# Mutations at the interface between a minibinder and an FHA domain

An arginine, flanked in its loop by a serine and a glutamate, marks the site examined here on an FHA domain-containing protein from the fungal family Omphalotaceae. The binder is a 94-residue miniprotein. All structures, and the direction of every change in binding, come from computation and have not been checked by experiment.

Target sequence: MTITLTLTPTQHSLSFTPKSISLRIGEPIVLGRQGIFEDSFKEESPNNGYFSTGFGCLNSVSREHALVWVDHEGKVFIQDLNSSNGTYINGVRLASQQPTPLKMDDVLRLGISLRVDQVDVEMTPVIARVAFGPQSNVGQTSLPNGQAE

Starting binder: MSEKEKLLLIAFILSRPEGNKNDKEDAYEAFKKLLEMEGITDEETVKKIFEKVYNEILNNPEKYYEKEENGKVYDIKVKSEKVDELIKKYLEEQ

Co-folded model of the target and the binder:
């Protein structure tokens, strides 16, 4: 079974191309920051959990920030990987390394917002609205799964 | 060089990756680049100074930055002169 996790940037988030990540049972996905230097680089794409730091832009996201997976019942979970600045769902910080259900329309935040006044640099979190693909079992009462995401 | 890279190092240190060693490794690589621009490339020396600077800031954050929580945003004011003095101090001790 495969469930598509969609992450769409919200206002005030680090800018990123919306993610469409395939979750397969037994194959957890890391959400995290790319390394800043070439020898630590992990490739960002719309289909993986990595976010670009951007040139001249810093974010408060750890390289291995959180883990996301789907269980045998089709439920999606997230777990903070002892990140430096925390993982938040709907504004509430998760306990480190504690599995937490991730639900349709949750607002996921990786990291915190920091402004550094000596430089024109802002450390910006990832803030995303969560959605699941056409085979999501969320709610069971939703309209036919053929509706636009 | 140098002002942007110093602030990059500060930003990584302020991320405080105590339980996530990959962020500390990124901070070290930034610091290594900073010292290369100062003409210091001896890896043993660079690593020793980095550990001293990193631990000093980690254990004494109030000396090197002010952090104020404004709703969902943290405003950081880096005491740039203190950080520069700290780096120069350990450079001179080597």
């Amino acid at each position: 079974m495969t469930i598509t996790l969609t992450l769409t940037p919200t206002q005030h988030s680090l800018s990123f191309t919306p993610k469409s990540i395939s979750l397969r049972i037994g194959e957890p996905i890391v959400l995290g920051r790319q390394g800043i230097f070439e020898d630590s680089f992990k490739e960002e794409s719309p289909n993986n959990g990595y976010f670009s730091t951007g040139f001249g832009c810093l974010n408060s996201v750890s390289r291995e920030h959180a883990l996301v997976w789907v269980d045998h019942e089709g439920k999606v979970f997230i777990q903070d990987l002892n990140s430096s600045n925390g993982t938040y769902i709907n504004g509430v910080r998760l306990a480190s390394q504690q599995p937490t259900p991730l639900k349709m329309d949750d607002v996921l935040r990786l990291g915190i917002s920091l402004r550094v006044d000596q430089v024109d640099v802002e450390m910006t979190p990832v803030i995303a609205r969560v959605a699941f693909g056409p085979q999501s079992n969320v709610g069971q009462t939703s309209l036919p799964n053929g509706q636009a995401e | 060089m140098s002002e942007k890279e110093k602030l990059l190092l500060i930003a990584f240190i302020l991320s405080r990756p105590e339980g996530n060693k990959n962020d500390k490794e990124d901070a070290y690589e930034a610091f290594k680049k900073l010292l290369e621009m100062e003409g210091i490339t001896d890896e043993e020396t660079v690593k020793k100074i980095f550990e001293k600077v990193y631990n000093e800031i980690l254990n004494n954050p109030e000396k090197y930055y002010e952090k104020e929580e404004n709703g969902k945003v943290y405003d950081i004011k880096v005491k740039s002169e203190k950080v520069d003095e700290l780096i120069k101090k350990y450079l001179e001790e080597q």

In the starting model, the binder's second helix forms salt bridges with target Arg33 and Arg63, its first helix offers hydrophobic side chains, and its second strand pairs with the target backbone from Ser113 to Asp117. Each trial mutates the incumbent, the best binder so far, and is compared with it.

## 1. Leu7Met/Asn20His/Ala30Ile

Binder Leu7 rests on target Val119, loop residue Asn20 hydrogen-bonds to the backbone of target Glu64, and Ala30 lies against target Phe37. Mutating them together is predicted to be harmful, and the incumbent stays. The variant cannot be placed reliably on the target, so contacts offer no explanation and no single mutation can be blamed.

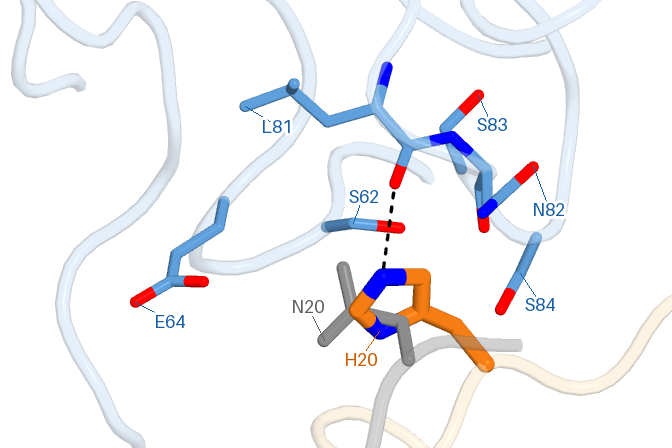
Asn20His, with the old side chain in gray, the new one in orange, and target Ser62, Glu64, Leu81, Asn82, Ser83 and Ser84 in blue. Only one of the repeated predictions is pictured each time, with dashes for its possible hydrogen bonds; the text follows the consensus of the predictions, so the two can differ.

## 2. Leu8Trp/Ala11Trp/Lys33Val

In the binder's first helix, Leu8 contacts target Leu58, while Ala11 grazes target Leu58 and Met123. Binder Lys33, in the second helix, meets target Phe37. The predicted effect is neutral, and the mutations are not kept. The binder shifts, Trp8 only brushes target Val116, and neither Trp11 nor Val33 finds a steady partner. The added bulk apparently brings no useful packing.

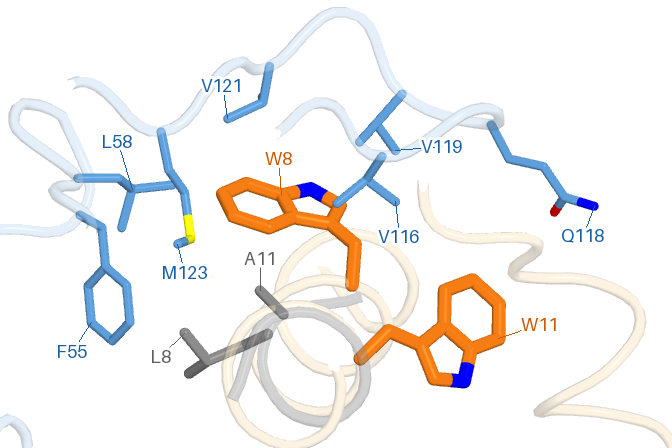
Leu8Trp/Ala11Trp with target Phe55, Leu58, Val116, Gln118, Val119, Val121 and Met123.

## 3. Phe12Asn

Binder Phe12, in the first helix, lies against target Arg33 and Ile36. Replacing it is predicted to be harmless but no improvement, so the incumbent stands. Asn12 contacts target Asn59, and binder Asp75 gains a hydrogen bond to target Ser113. Either the ring contributes little or the new contacts offset its loss.

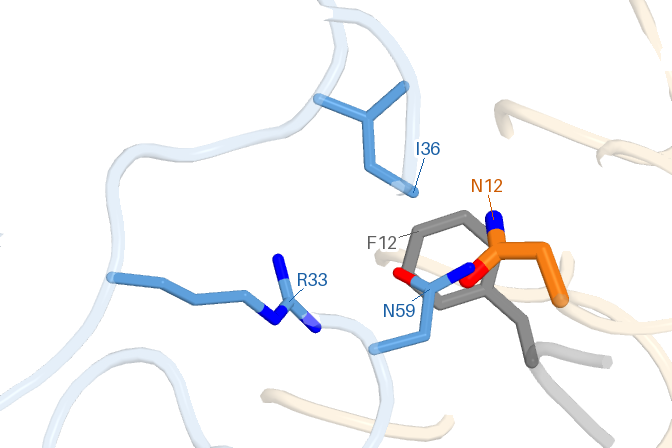
Phe12Asn with target Arg33, Ile36 and Asn59.

## 4. Asn20Asp

The amide of binder Asn20 hydrogen-bonds to the backbone of target Glu64. Exchanging it for a carboxylate has a negative predicted effect, and asparagine is retained. No trustworthy arrangement of the complex emerges. One possible reason is that aspartate, though similar in shape, cannot donate a side-chain hydrogen bond to a backbone carbonyl.

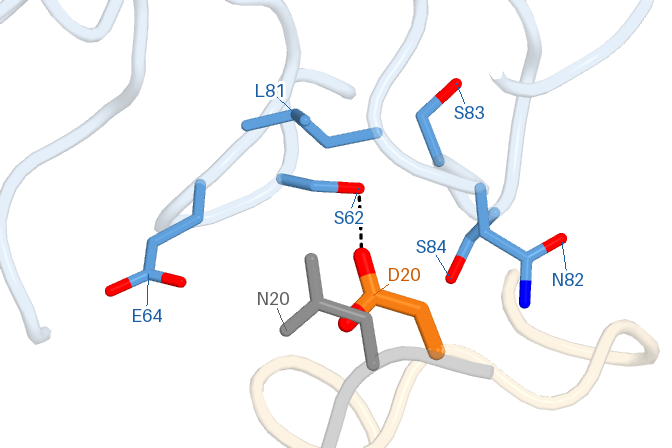
Asn20Asp beside target Ser62, Glu64 and Leu81 through Ser84.

## 5. Val73Leu

Val73, in the binder's second strand, sits against target Ser113. The longer leucine is predicted to be helpful, and this variant becomes the incumbent. Leu73 itself makes no lasting target contact, while binder Asn20 moves its hydrogen bond from the backbone of target Glu64 to that of Asn82. These contacts do not readily explain the gain.

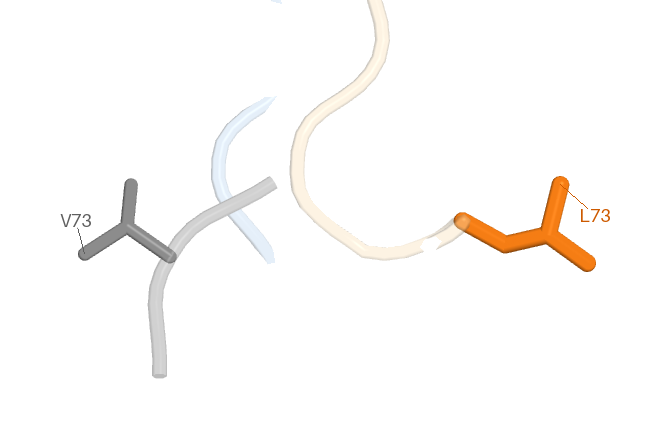
Val73Leu, with the old binder laid onto the new pose and no target residue near enough to draw.

## 6. Pro17Met

Binder Pro17 lies in the loop after the first helix and has no steady target partner. The predicted effect of methionine is positive, and it is carried forward. Met17 only skims target Ser84, but the binder resettles, bringing its Lys4, Leu7 and Ala11 against target Val119, Gln118 and Val116, respectively. Some contacts go, including a salt bridge from binder Glu68 to target Arg115. Removing proline's backbone constraint may let the helix seat better.

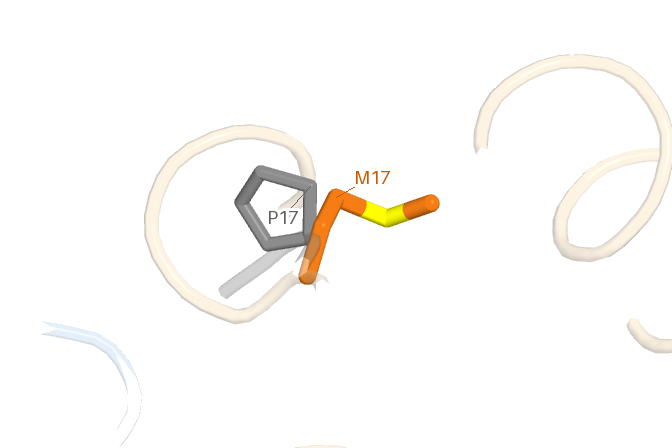
Pro17Met, with no target residue close enough to be shown.

## 7. Arg16Val

Binder Arg16, at the end of the first helix, hydrogen-bonds to target Asn59 and to the backbones of target Asn59 and Val61. It also touches target Ser60 and lies near the like charge of target Arg33. Valine is predicted to be very harmful and is rejected. Val16 meets target Ser84 instead, and the binder shifts, losing the helix packing gained in trial 6. Arginine's long polar reach probably outweighs any charge repulsion.

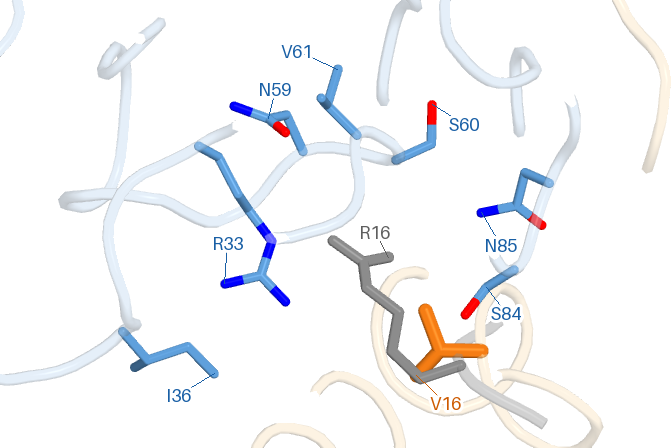
Arg16Val with target Arg33, Ile36, Asn59, Ser60, Val61, Ser84 and Asn85.

## 8. Lys72Tyr

Just before the binder's second strand, Lys72 makes only glancing contact with target Ser113. Tyrosine is predicted to be harmless, without displacing the incumbent. Tyr72 lies against target Arg109 and Ser113 and pairs its backbone with that of Ser113. Added contacts evidently need not improve predicted binding.

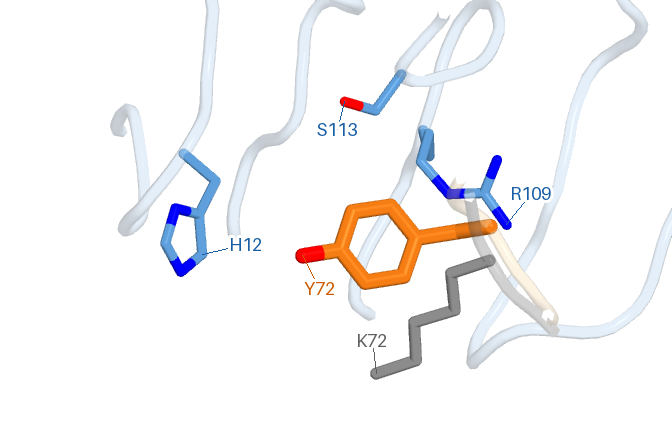
Lys72Tyr with target His12, Arg109 and Ser113.

## 9. Glu18Gly/Lys72Tyr/Leu73His

Binder loop residue Glu18 grazes target Asn82 and Ser84, while binder Lys72 and Leu73 scarcely reach target Ser113. The combination is predicted to be helpful, and all three mutations enter the incumbent. Gly18 brushes target Asn82, Tyr72 repeats its contacts from trial 8, and His73 hydrogen-bonds to target Ser113 while resting against it and Arg115. Since Lys72Tyr alone is neutral, the gain plausibly involves histidine's polar ring, glycine's flexibility or cooperation among the mutations.

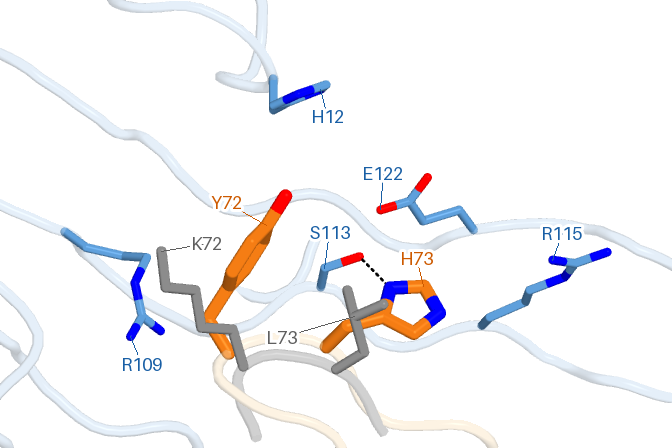
Lys72Tyr/Leu73His with target His12, Arg109, Ser113, Arg115 and Glu122.

## 10. Asp23His/Glu25Phe/Tyr74Ile

In the binder's second helix, Asp23 hydrogen-bonds to target Ser62 and the Ser84 backbone, and Glu25 forms a salt bridge with target Arg63. Binder Tyr74 covers target Ile112 and Leu114 from the paired strand. The predicted effect is strongly negative, and the variant is dropped. Its placement is too uncertain to assign contacts. Losing acidic groups near target arginines could matter, as could losing the tyrosine ring.

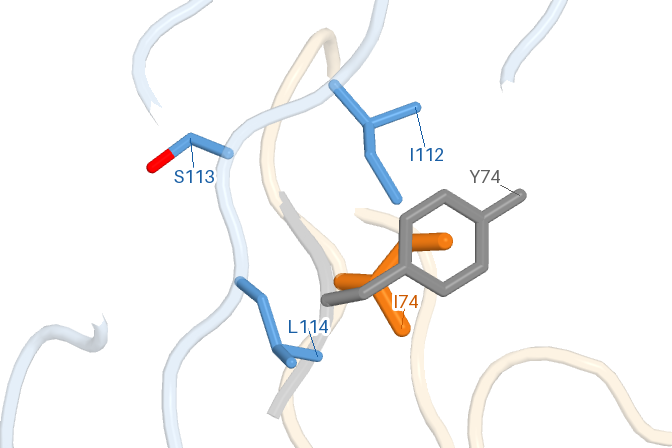
Tyr74Ile with target Ile112, Ser113 and Leu114.

## 11. Asn20Ala

In the present incumbent, Asn20 hydrogen-bonds to the backbones of target Glu64 and Leu81, and meets target Asn82 through packing and a main-chain hydrogen bond. Truncation to alanine is predicted to be very harmful, so asparagine stays. Of these contacts, Ala20 keeps only the main-chain bond. Together with trial 4, this suggests that the side-chain amide is what the target loops require.

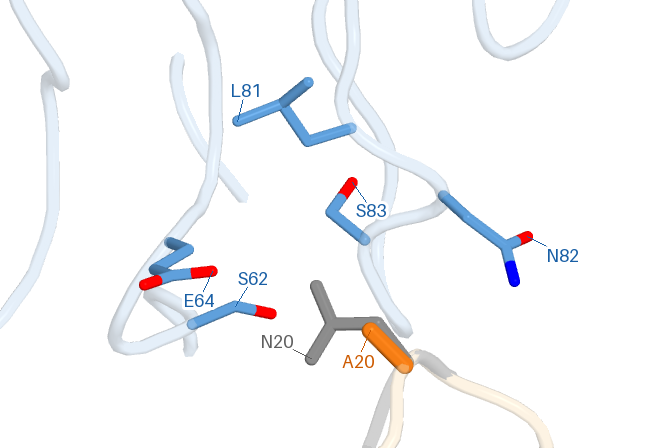
Asn20Ala among target Ser62, Glu64, Leu81, Asn82 and Ser83.

## 12. Glu25Asp

Binder Glu25 reaches from the second helix to form a salt bridge with target Arg63. Shortening it has a neutral predicted effect, and the incumbent is unchanged. Asp25 hardly contacts that arginine, so the direct bridge seems dispensable, at least while a negative charge remains nearby.

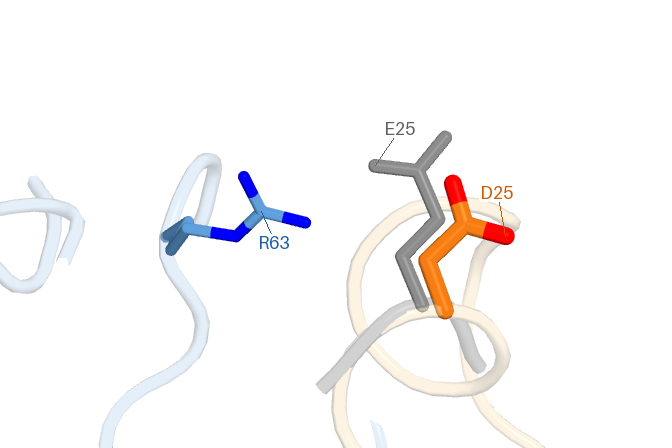
Glu25Asp with target Arg63.

## 13. Leu7Ala/Leu8Ile/Tyr74Asn

Binder Leu7 contacts target Gln118 and Val119, and binder Leu8 contacts target Val119 and Val121. Binder Tyr74 lies over target Ile112 and Leu114, its backbone paired with target Ser113 and Arg115. These mutations are predicted to be harmful and are discarded. Ala7 retains only Val119, and Ile8 skims target Phe55 and Leu58. Asn74 still touches Ile112 and hydrogen-bonds to target Arg109, but loses its backbone pairing. Poorer packing and pairing are likely causes, although no mutation is isolated.

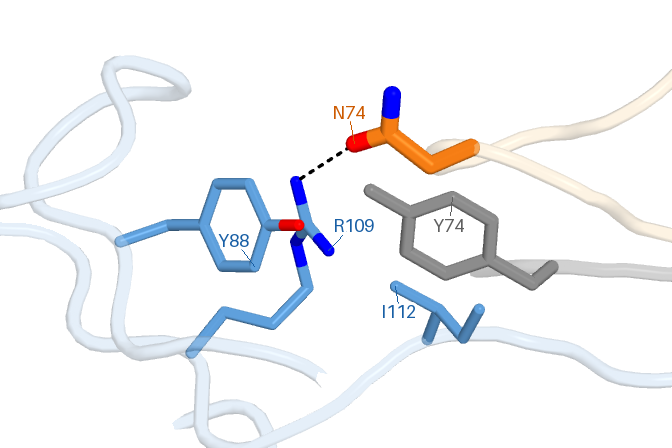
Tyr74Asn with target Tyr88, Arg109 and Ile112, the old binder laid onto the new pose.

## 14. Arg16Val

The mutation of trial 7 is applied to the current incumbent, whose Arg16 hydrogen-bonds to the side chain and backbone of target Asn59, still close to target Arg33. Again the predicted effect is strongly negative, and arginine remains. Val16 has no stable partner, and the binder moves, losing contacts made by its Lys4, Leu7 and Leu8. The repeated pattern suggests that Arg16 helps position the whole first helix.

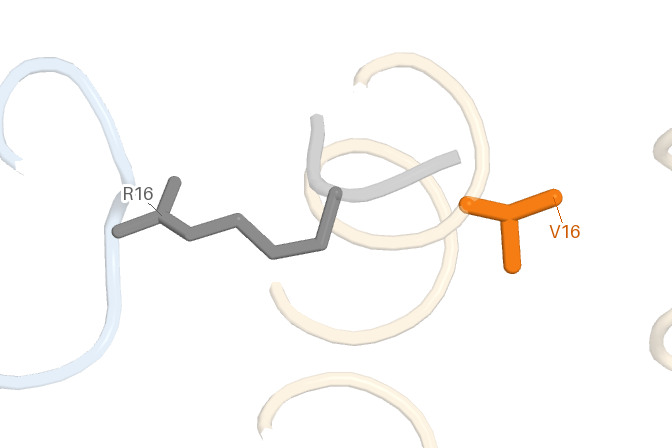
Arg16Val, with the old binder superimposed on the new pose and no target residue within drawing range.

## 15. Ile76Asn

Ile76, in the binder's second strand, presses against target Leu114 and Val116 while its backbone pairs with target Arg115 and Asp117. Asparagine is predicted to be harmful and is not adopted. Asn76 keeps Leu114 but loses Val116, and its backbone now pairs with target Ser113 and Arg115. A hydrophobic side chain here probably helps hold the strand in register.

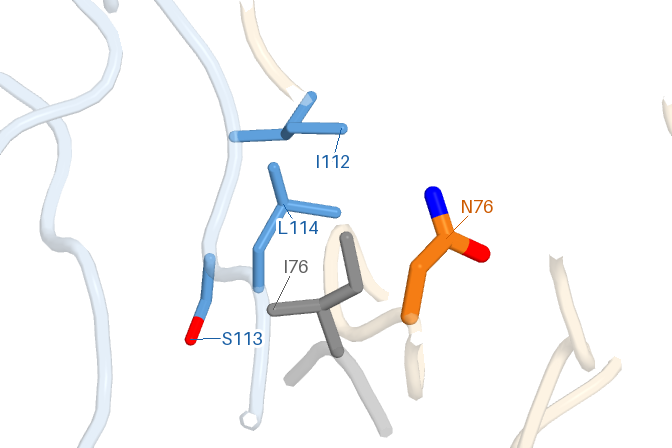
Ile76Asn with target Ile112, Ser113 and Leu114, the old binder laid onto the new pose.

## 16. Lys4Arg

Binder Lys4, early in the first helix, leans on target Val119. Arginine is predicted to be harmless, with no advantage that would change the incumbent. Arg4 makes the same contact, although binder Ile76 loses its packing against target Val116. The aliphatic stem of either residue can presumably serve against a valine.

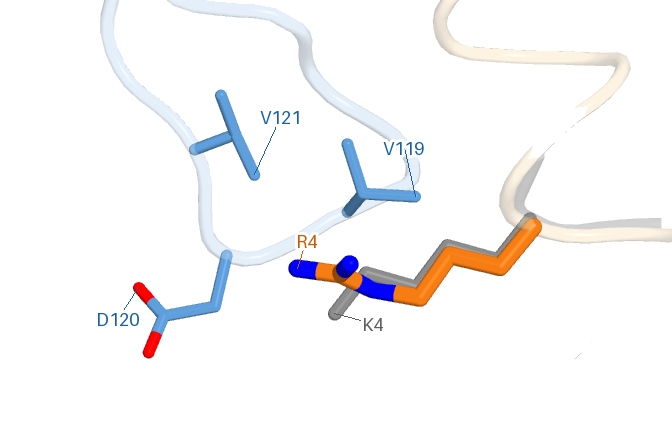
Lys4Arg with target Val119, Asp120 and Val121.

## 17. Asp23Glu

Binder Asp23 hydrogen-bonds to target Ser62 and to the backbone of target Ser84, against which it also packs. Lengthening it by a methylene is predicted to be very harmful, and aspartate is kept. Glu23 still bonds to both serines, but the backbone of binder Ser15 loses its hydrogen bonds to target Ser84 and Asn85. The longer side chain may disturb its surroundings, though its own contacts do not explain so large a loss.

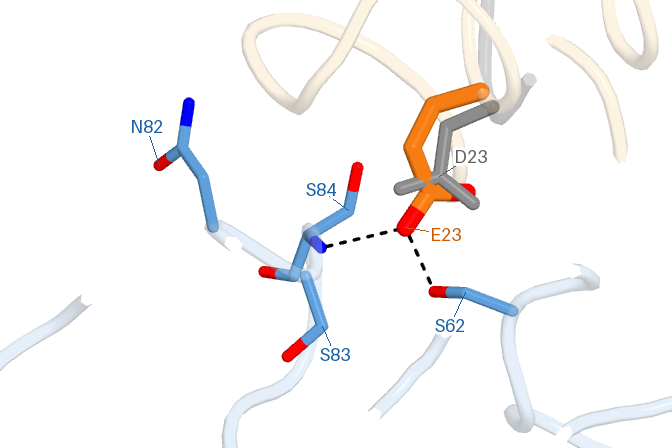
Asp23Glu with target Ser62, Asn82, Ser83 and Ser84.

## The best design and what the target favors

The best design is the incumbent from trial 9, which carries Pro17Met/Glu18Gly/Lys72Tyr/Val73His relative to the start. It is predicted to bind far better than the starting binder, and its interface is modelled with confidence.

Final binder: MSEKEKLLLIAFILSRMGGNKNDKEDAYEAFKKLLEMEGITDEETVKKIFEKVYNEILNNPEKYYEKEENGYHYDIKVKSEKVDELIKKYLEEQ

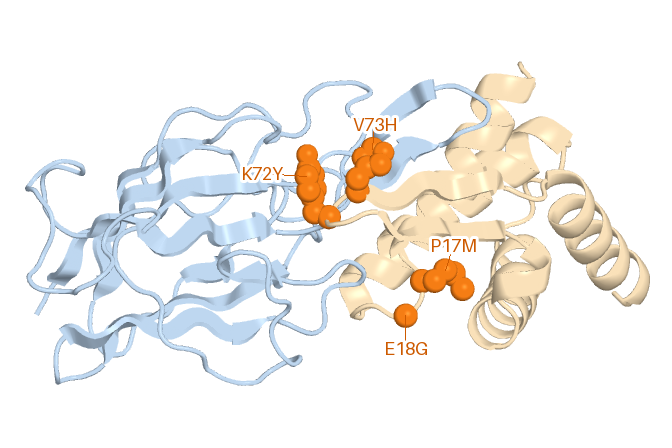
The final complex, with the target in pale blue, the binder in pale orange and the side chains that differ from the start as orange spheres.

Against the target's loops, the predictions favor closely fitted polar side chains. Binder Arg16 reaches target Asn59, the amide of binder Asn20 engages the backbones of target Glu64 and Leu81, and binder Asp23 fits against target Ser62 and Ser84. Valine at 16, alanine or aspartate at 20, and even glutamate at 23 are best avoided. Acidic residues face target Arg33 and Arg63, where binder position 25 accepts either acid and binder Asp26 remains untested.

Along the target's strand, the models favor backbone pairing supported by hydrophobic side chains over target Ile112, Leu114 and Val116. Isoleucine is preferred to asparagine at binder position 76. Tyrosine appears suitable at 74, although that evidence comes only from combined mutations, and binder Tyr72 and His73 are favored as a set with Gly18.

The binder's first helix covers target Val116, Gln118, Val119 and Val121 with aliphatic groups, apparently aided by methionine in place of proline at position 17. Binder position 4 accepts lysine or arginine, and position 12 tolerates asparagine in the starting design. Overall, the predictions favor preserving the loop hydrogen bonds and the strand register over simply adding bulk or contacts.